The target is a DUF4304 domain-containing protein from Coriobacteriaceae.

Target sequence: MSITQTERTQALFEQARAQIRSLEARGVWIEGNGFSPLLLVKGEFTAGNTCHTSLLETREDAALRAALTRLGWAPEDFCVLGTRTLSREKTDECSDLNQDTTLDAGAYASSSAPHTSDTALSYTHQLGTTLAPEVFCEAIEALDPEAILLLDVPATELMREAYMDVLVDIENFETAMLEPGYVASVLGRRVLALGDFAASLADSAKKQLVWSYLKKLAPLGSPY

Starting minibinder: SVDFDEVLVKFYHENGYEGEELFVKFIMYMREKYSDEYILFRLRRKLIRLIMKWRRNGGKRHIQ

Structure prediction before any mutation:
């Protein structure tokens, strides 16, 4: 009957984490603190990489953390959502082994031995397609951030498409279009596009411009 | 729209619960007042964030 307050707190967290796990099982790529009030949306990926280990490149991540910390966001206090699916648990690498053994009557003997160790740890990350707008909405609503930073053009385009019905009611045109530097209110969340954050890091003038945009999205004060 | 911060502060002053217990008791209280699952879902996320902030501050209470 009675549950300790520690057990109630643990149950609260586990119930909320199950939603995040459900999204990830469907290929939605989420990194960082899934309970963060701040969500970063990443849509542009380096063309030369077919397998990614993180949503943000090291320099981009470091620069964002430094800037956001300076604005008053807590150091661990953001989450990153990719706009493309992340494919896991494809047995395609085993198919690649099968390709090696298209050659291959002995493959049935070898397939029983090598695959067992690889299936325990054999997990490849491949970028899939852009999330359907309705799946992107599901991710945003489940993560329920207070603020959203759109890091690049593909992220901004998906946000526009996914929330078109809300955005069309915004009177200011630049705000409704999510033009870089204009903060939109979308279902009670502040949304800001930065243009192309990663590209801005190569140019001092562009860094200053993006910084001027970022300053518009300081953390909301909390009475606690 | 419900201002959860205002209601939480009033609830704190009326009841005097401490630490994480405050947040757990508050969600139980709000479940009695609201049946809308979307409102309750957003409340749960807000309270998790408040618990995480409270833990980062070493468990110090700064509710005013």
């Amino acid at each position: 009957m009675s549950i300790t307050q520690t057990e109630r707190t643990q149950a609260l967290f586990e119930q909320a984490r199950a939603q995040i796990r459900s999204l990830e099982a469907r290929g939605v790529w989420i990194e960082g603190n899934g309970f963060s009030p701040l969500l970063l949306v990443k849509g542009e990926f380096t063309a030369g990489n077919t397998c990614h280990t993180s949503l943000l490149e090291t320099r981009e991540d470091a620069a964002l953390r430094a800037a956001l910390t300076r604005l008053g966001w807590a150091p661990e206090d953001f989450c990153v959502l990719g706009t493309r699916t992340l494919s896991r648990e494809k047995t395609d690498e085993c198919s690649d082994l099968n390709q090696d053994t298209t050659l291959d009557a002995g493959a049935y003997a070898s397939s029983s031995a090598p695959h067992t160790s690889d299936t325990a740890l054999s997990y490849t990350h491949q970028l899939g397609t852009t999330l359907a707008p309705e799946v992107f909405c599901e991710a945003i609503e489940a993560l329920d951030p207070e603020a959203i930073l759109l890091l690049d053009v593909p992220a901004t385009e998906l946000m526009r498409e996914a929330y078109m019905d809300v955005l069309v009611d915004i009177e200011n045109f630049e705000t409704a279009m999510l033009e870089p530097g204009y903060v939109a209110s979308v279902l009670g969340r502040r949304v800001l596009a930065l243009g192309d954050f990663a590209a801005s890091l190569a140019d001092s003038a562009k860094k200053q411009l993006v910084w001027s945009y970022l300053k518009k999205l300081a953390p909301l004060g909390s009475p606690y | 729209s419900v201002d959860f911060d205002e209601v939480l502060v009033k609830f704190y002053h009326e009841n005097g619960y401490e630490g994480e217990e405050l947040f757990v008791k508050f969600i139980m209280y709000m479940r009695e007042k609201y049946s809308d699952e979307y409102i309750l879902f957003r409340l749960r996320r807000k309270l998790i964030r408040l618990i995480m902030k409270w833990r980062r501050n070493g468990g110090k209470r700064h509710i005013q």

Every structure and outcome here comes from a model's prediction of the interface, not from measurement.

Binder R45, in helix 3, hydrogen-bonds to the backbone of target G34, A142 and L143 and rests against F35. Does the swap R45I weaken predicted binding? Yes, it does. The model cannot place this variant with confidence, perhaps because isoleucine cannot supply those hydrogen bonds. The starting design remains the parent, meaning the best design so far, on which the next trial builds.

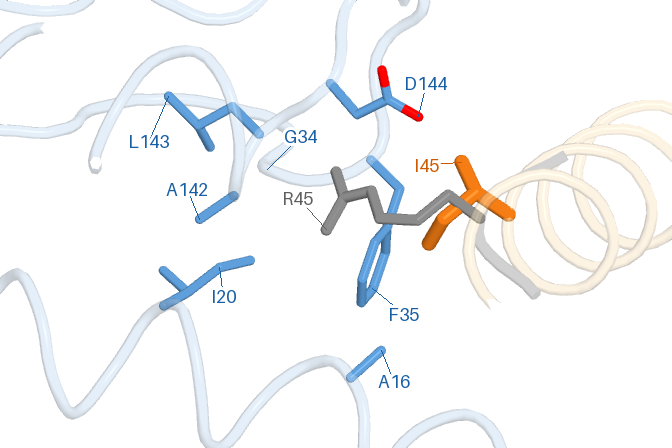
R45I overlaid on the parent's pose, with the old side chain gray, the new one orange, and target residues including G34, F35, A142 and L143 blue. The close-ups each come from a single predicted structure, whose polar contacts are dashed; the text counts only contacts that most of the models share.

Binder R31, in helix 2, has no consistent contact with the target. Is R31E expected to raise or lower affinity? It is expected to raise it greatly. The new glutamate forms a salt bridge with target R8, so the charge reversal probably turns a repulsion into an attraction. R31E is carried forward.

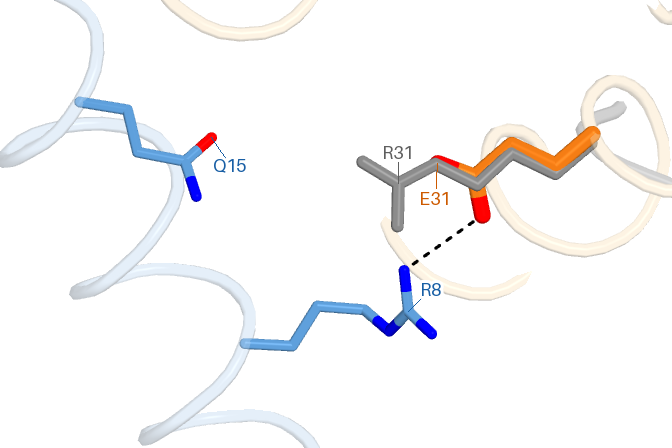
R31E with target R8 and Q15.

Also in helix 2, binder E21 only grazes target M1 and Q5. What does E21L do to predicted binding? Essentially nothing. Leucine settles against target Q5, but that added contact seems to be worth little, and the parent stays.

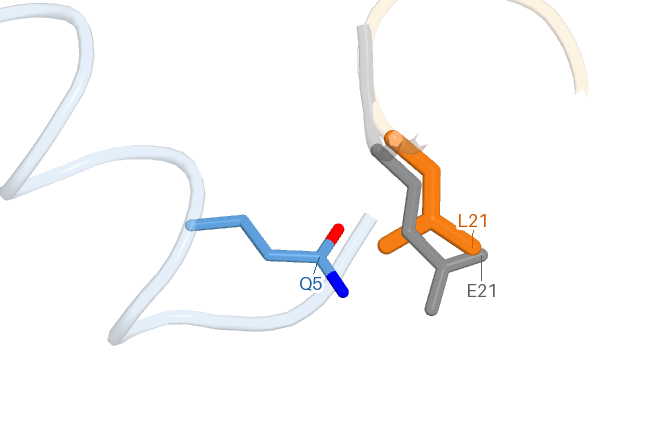
E21L with target Q5.

Binder I51, in helix 3, lies against target T9 and F13. Should the I51P variant bind worse than the parent? Yes, it is predicted to bind far worse, and no reliable binding pose emerges. Proline lacks the backbone NH that a helix needs, so it likely distorts helix 3 as well as removing the isoleucine's nonpolar packing.

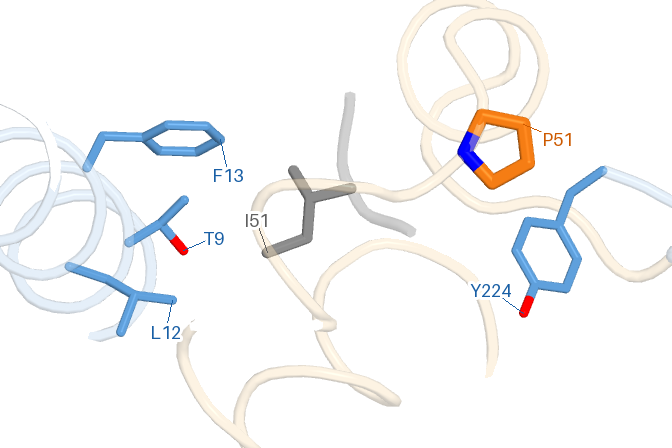
I51P overlaid on the parent's pose, with target T9, L12, F13 and Y224.

Back in helix 2, binder E20 leans on target M1. Does E20L make for a weaker binder? No, predicted binding is about unchanged. Leucine merely brushes target T9, which suggests that the M1 contact contributes little. The parent keeps E20.

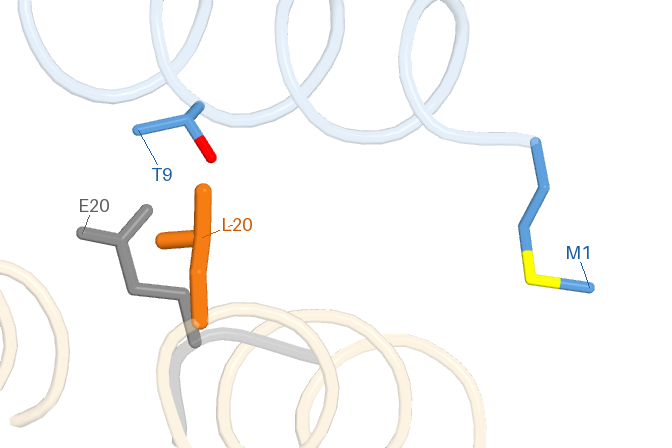
E20L with target M1 and T9.

Binder F41, in helix 3, touches target Q19, E141 and A142, while binder R61, in the tail loop, touches target Y224. Is F41H/R61L expected to enhance or reduce affinity? The prediction is a large enhancement. H41 hydrogen-bonds to the backbone of target E141, and L61 keeps the contact with Y224. Elsewhere, binder E20 gains a hydrogen bond to target T9, and binder D5 and Y38 gain packing against target Y224 and E141, respectively. A smaller, polar ring may suit the acidic patch, and leucine may suit the tyrosine, but this trial cannot divide the credit. Both swaps join R31E in the parent.

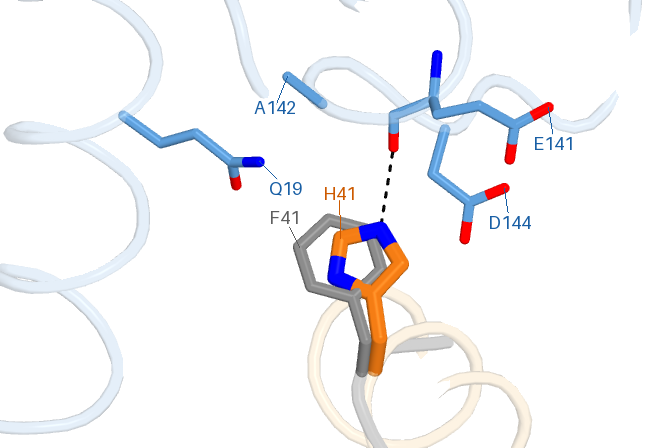
F41H with target Q19, E141, A142 and D144.

Binder E21 skims target Q5, and binder I48, in helix 3, nestles among target L12, F13 and F35. How does E21T/I48S affect predicted binding? It impairs it. T21 gains a hydrogen bond to target Q5 and S48 keeps the same neighbors, but binder R45 and K53 lose hydrogen bonds to target Q15 and Y224, respectively. A small, polar serine is plausibly a poor match for that hydrophobic patch, although neither swap is tested alone.

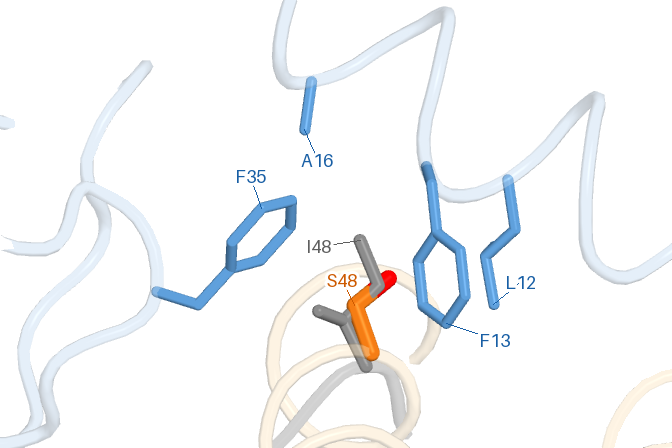
I48S with target L12, F13, A16 and F35.

In the current parent, binder R45 hydrogen-bonds to target Q15, Q19 and the A142 backbone, and touches A16 and D144. Should R45I bind worse in this setting? No, it is predicted to bind about as well. I45 keeps only the D144 contact, but binder H41 gains a hydrogen bond to the target's A142 backbone, and binder K46 forms a salt bridge with target E146. These may compensate, which would explain why a swap that hurts the starting design is tolerated here. The parent retains R45.

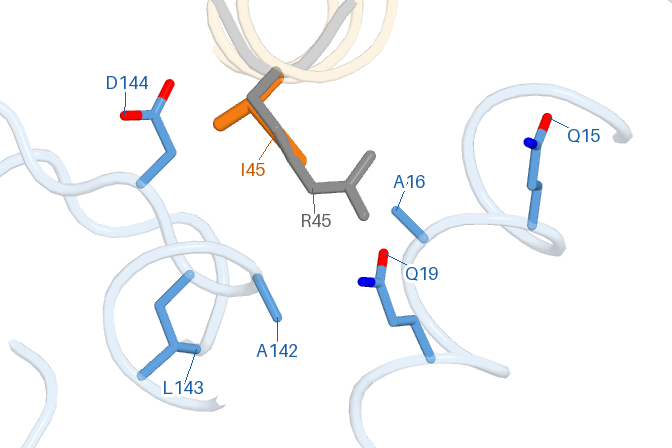
R45I with target Q15, A16, Q19, A142 and D144.

In helix 3, binder K46 hardly reaches target E146, whereas binder R49 forms a salt bridge with it, hydrogen-bonds to the target's D144 backbone and lies against F35 and P37. Does K46H/R49K weaken predicted binding? No, it stays about level. H46 makes only glancing contacts, while K49 keeps the backbone bond and moves its salt bridge to D144. Keeping a positive charge beside this acidic loop may be enough. The parent is unchanged.

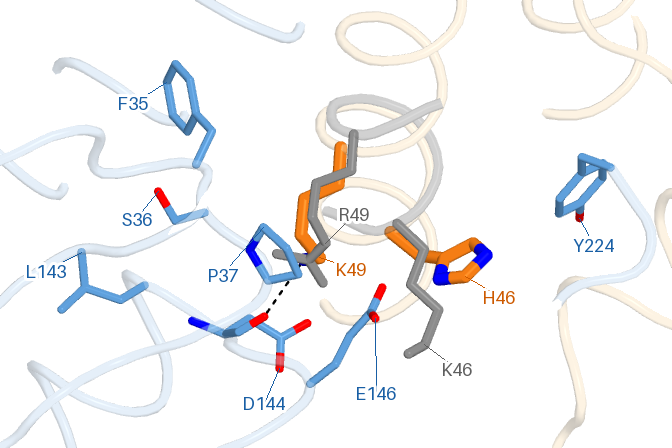
K46H/R49K with target F35, P37, D144 and E146.

Binder R42, in helix 3, forms a salt bridge with target D144 and a hydrogen bond to the L187 backbone, despite sitting near the positive R189. Binder R45 bonds to target Q15, Q19 and A142. Is R42M/R45I expected to increase or decrease affinity? It is expected to decrease it sharply, and the model finds no convincing placement. Since R45I alone is tolerated in this parent, R42M is implicated, at least when R45 is also gone. Methionine probably fails because it cannot replace arginine's charge or hydrogen bond.

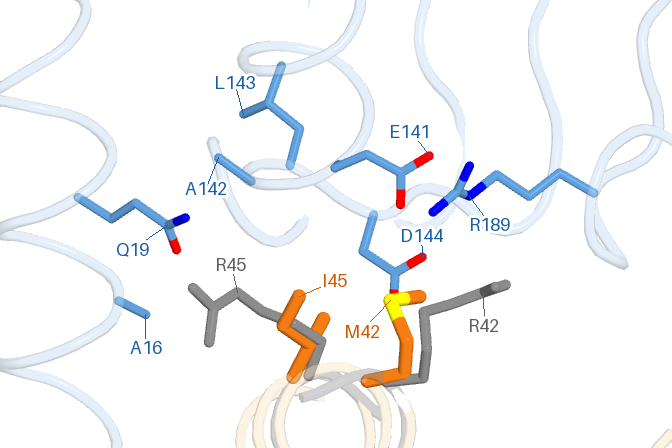
R42M/R45I overlaid on the parent's pose, with target Q19, A142, D144 and R189.

Binder R42 pairs with target D144, and farther along helix 3, binder R56 pairs with target D77. What does R42P/R56H mean for predicted binding? A large loss, with the pose left uncertain. Both salt-bridging arginines are removed and a proline enters the helix, and any of these changes could contribute.

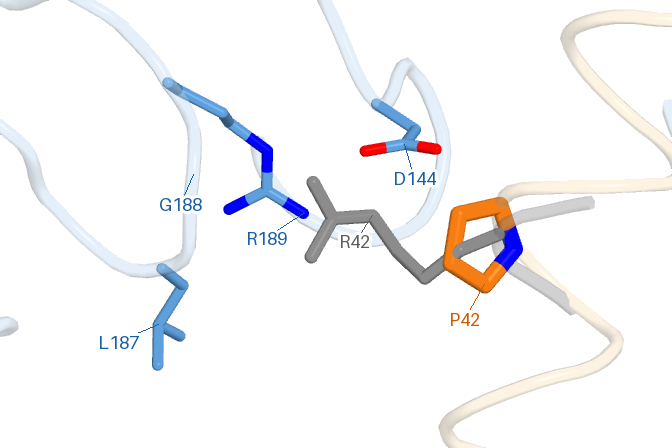
R42P overlaid on the parent's pose, with target D144, L187 and R189.

Binder E21 still makes only a faint contact with target Q5. Should the E21V variant bind worse than the parent? No, the prediction is about the same, so the parent stands. Valine's contact with Q5 is just as faint, and binder R45 loses its hydrogen bond to target Q15 at no evident cost. As with leucine earlier, position 21 looks too peripheral to matter much.

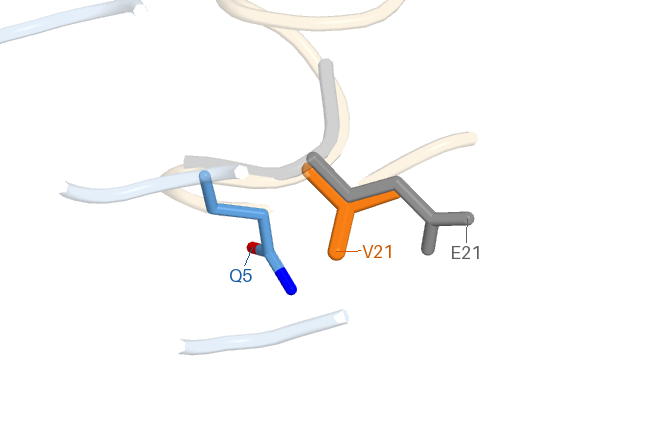
E21V with target Q5.

Binder V9, in helix 1, rests on target P223, while binder R45 reaches target Q15, Q19 and A142. Does V9Y/R45H make a weaker binder? Yes, predicted binding is much weaker. Y9 finds no lasting contact, and H45 keeps the A142 backbone bond and D144 contact but loses both glutamines. Binder K53 also loses its hydrogen bond to target Y224. Because this parent tolerates isoleucine at 45, the bulky tyrosine is a reasonable suspect, though histidine could carry its own cost.

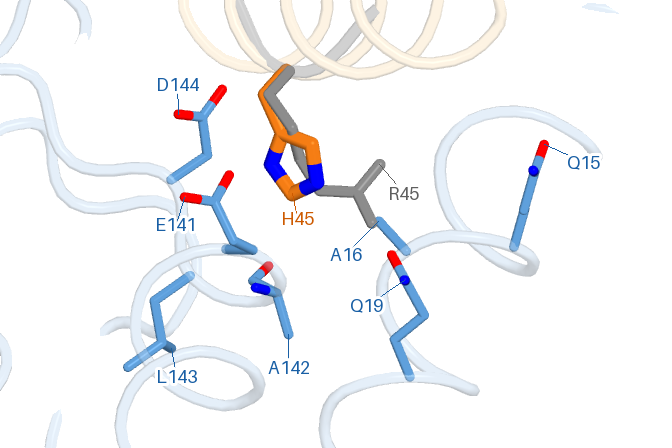
R45H with target Q15, Q19, A142 and D144.

Binder D5, in helix 1, touches target P223 and hydrogen-bonds to Y224, and binder L47, in helix 3, sits against target L12. Is D5A/L47V expected to help or hurt affinity? It is expected to hurt. A5 retains only the P223 contact, and V47 scarcely reaches L12. Binder K53 also lets go of target Y224, and binder R49 loses its salt bridge to target E146. Both replacements may be too short for their sites, but their effects cannot be separated.

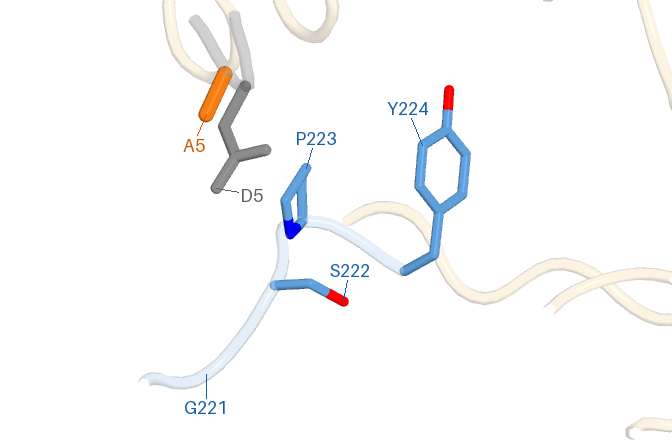
D5A with target S222, P223 and Y224.

Binder K53, in helix 3, lies against target Y224 and hydrogen-bonds to its backbone, while binder R45 bonds to target Q15, Q19 and A142. Where does R45I/K53W leave predicted binding? Far below the parent's. I45 again touches target D144, but W53 has no stable partner, and binder V9 slips off target P223. With R45I alone about neutral here, the comparison points to K53W, at least in this pairing. A bulky, neutral tryptophan probably cannot hold the end of the target chain as a flexible, positive lysine does.

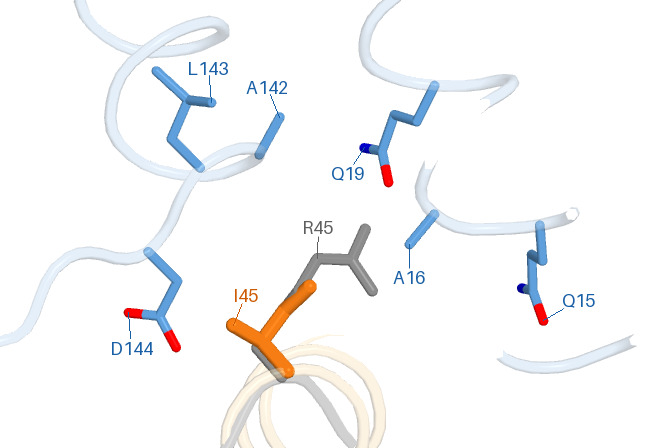
R45I with target Q15, Q19, A142 and D144.

The best design in the series is R31E/F41H/R61L, which has a confidently modelled interface and is predicted to bind far better than the start.

Final sequence: SVDFDEVLVKFYHENGYEGEELFVKFIMYMEEKYSDEYILHRLRRKLIRLIMKWRRNGGKLHIQ

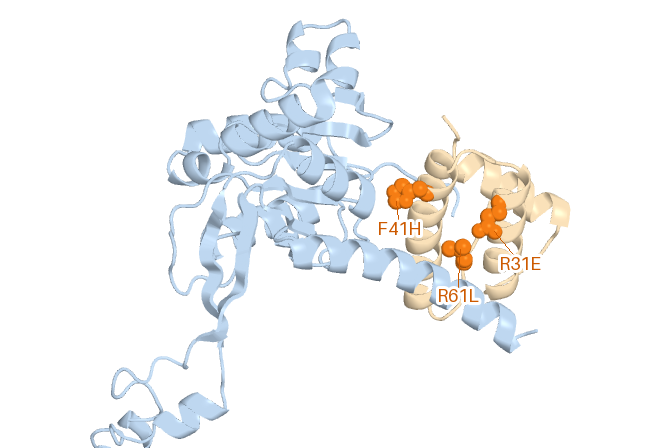
The final complex, with the target pale blue, the binder pale orange and side chains that differ from the start as orange spheres.

The predictions favor a binder whose helix 3 presents two kinds of chemistry. Toward the target's acidic stretch from E141 to E146, they favor positive charges and hydrogen-bond donors: arginine at 42, arginine or lysine at 49, and histidine at 41, whose benefit is seen only together with leucine at 61. Arginine at 45 matters in the starting design but can give way to isoleucine in the best one. Toward the target's hydrophobic L12, F13 and F35, the favored design places nonpolar side chains at 47, 48, 51 and 52.

Around that core, the predictions favor glutamate at binder position 31, near target R8, and a hold on target P223 and Y224 through binder D5, V9 and K53, although the evidence for those three comes from paired swaps. Leucine at binder position 20 or 21 adds no predicted benefit. The changes to avoid are those seen in the poorer variants: proline in helix 3, losing both arginines at 42 and 45, small or polar residues facing the hydrophobic patch, and bulky aromatics at 9 or 53.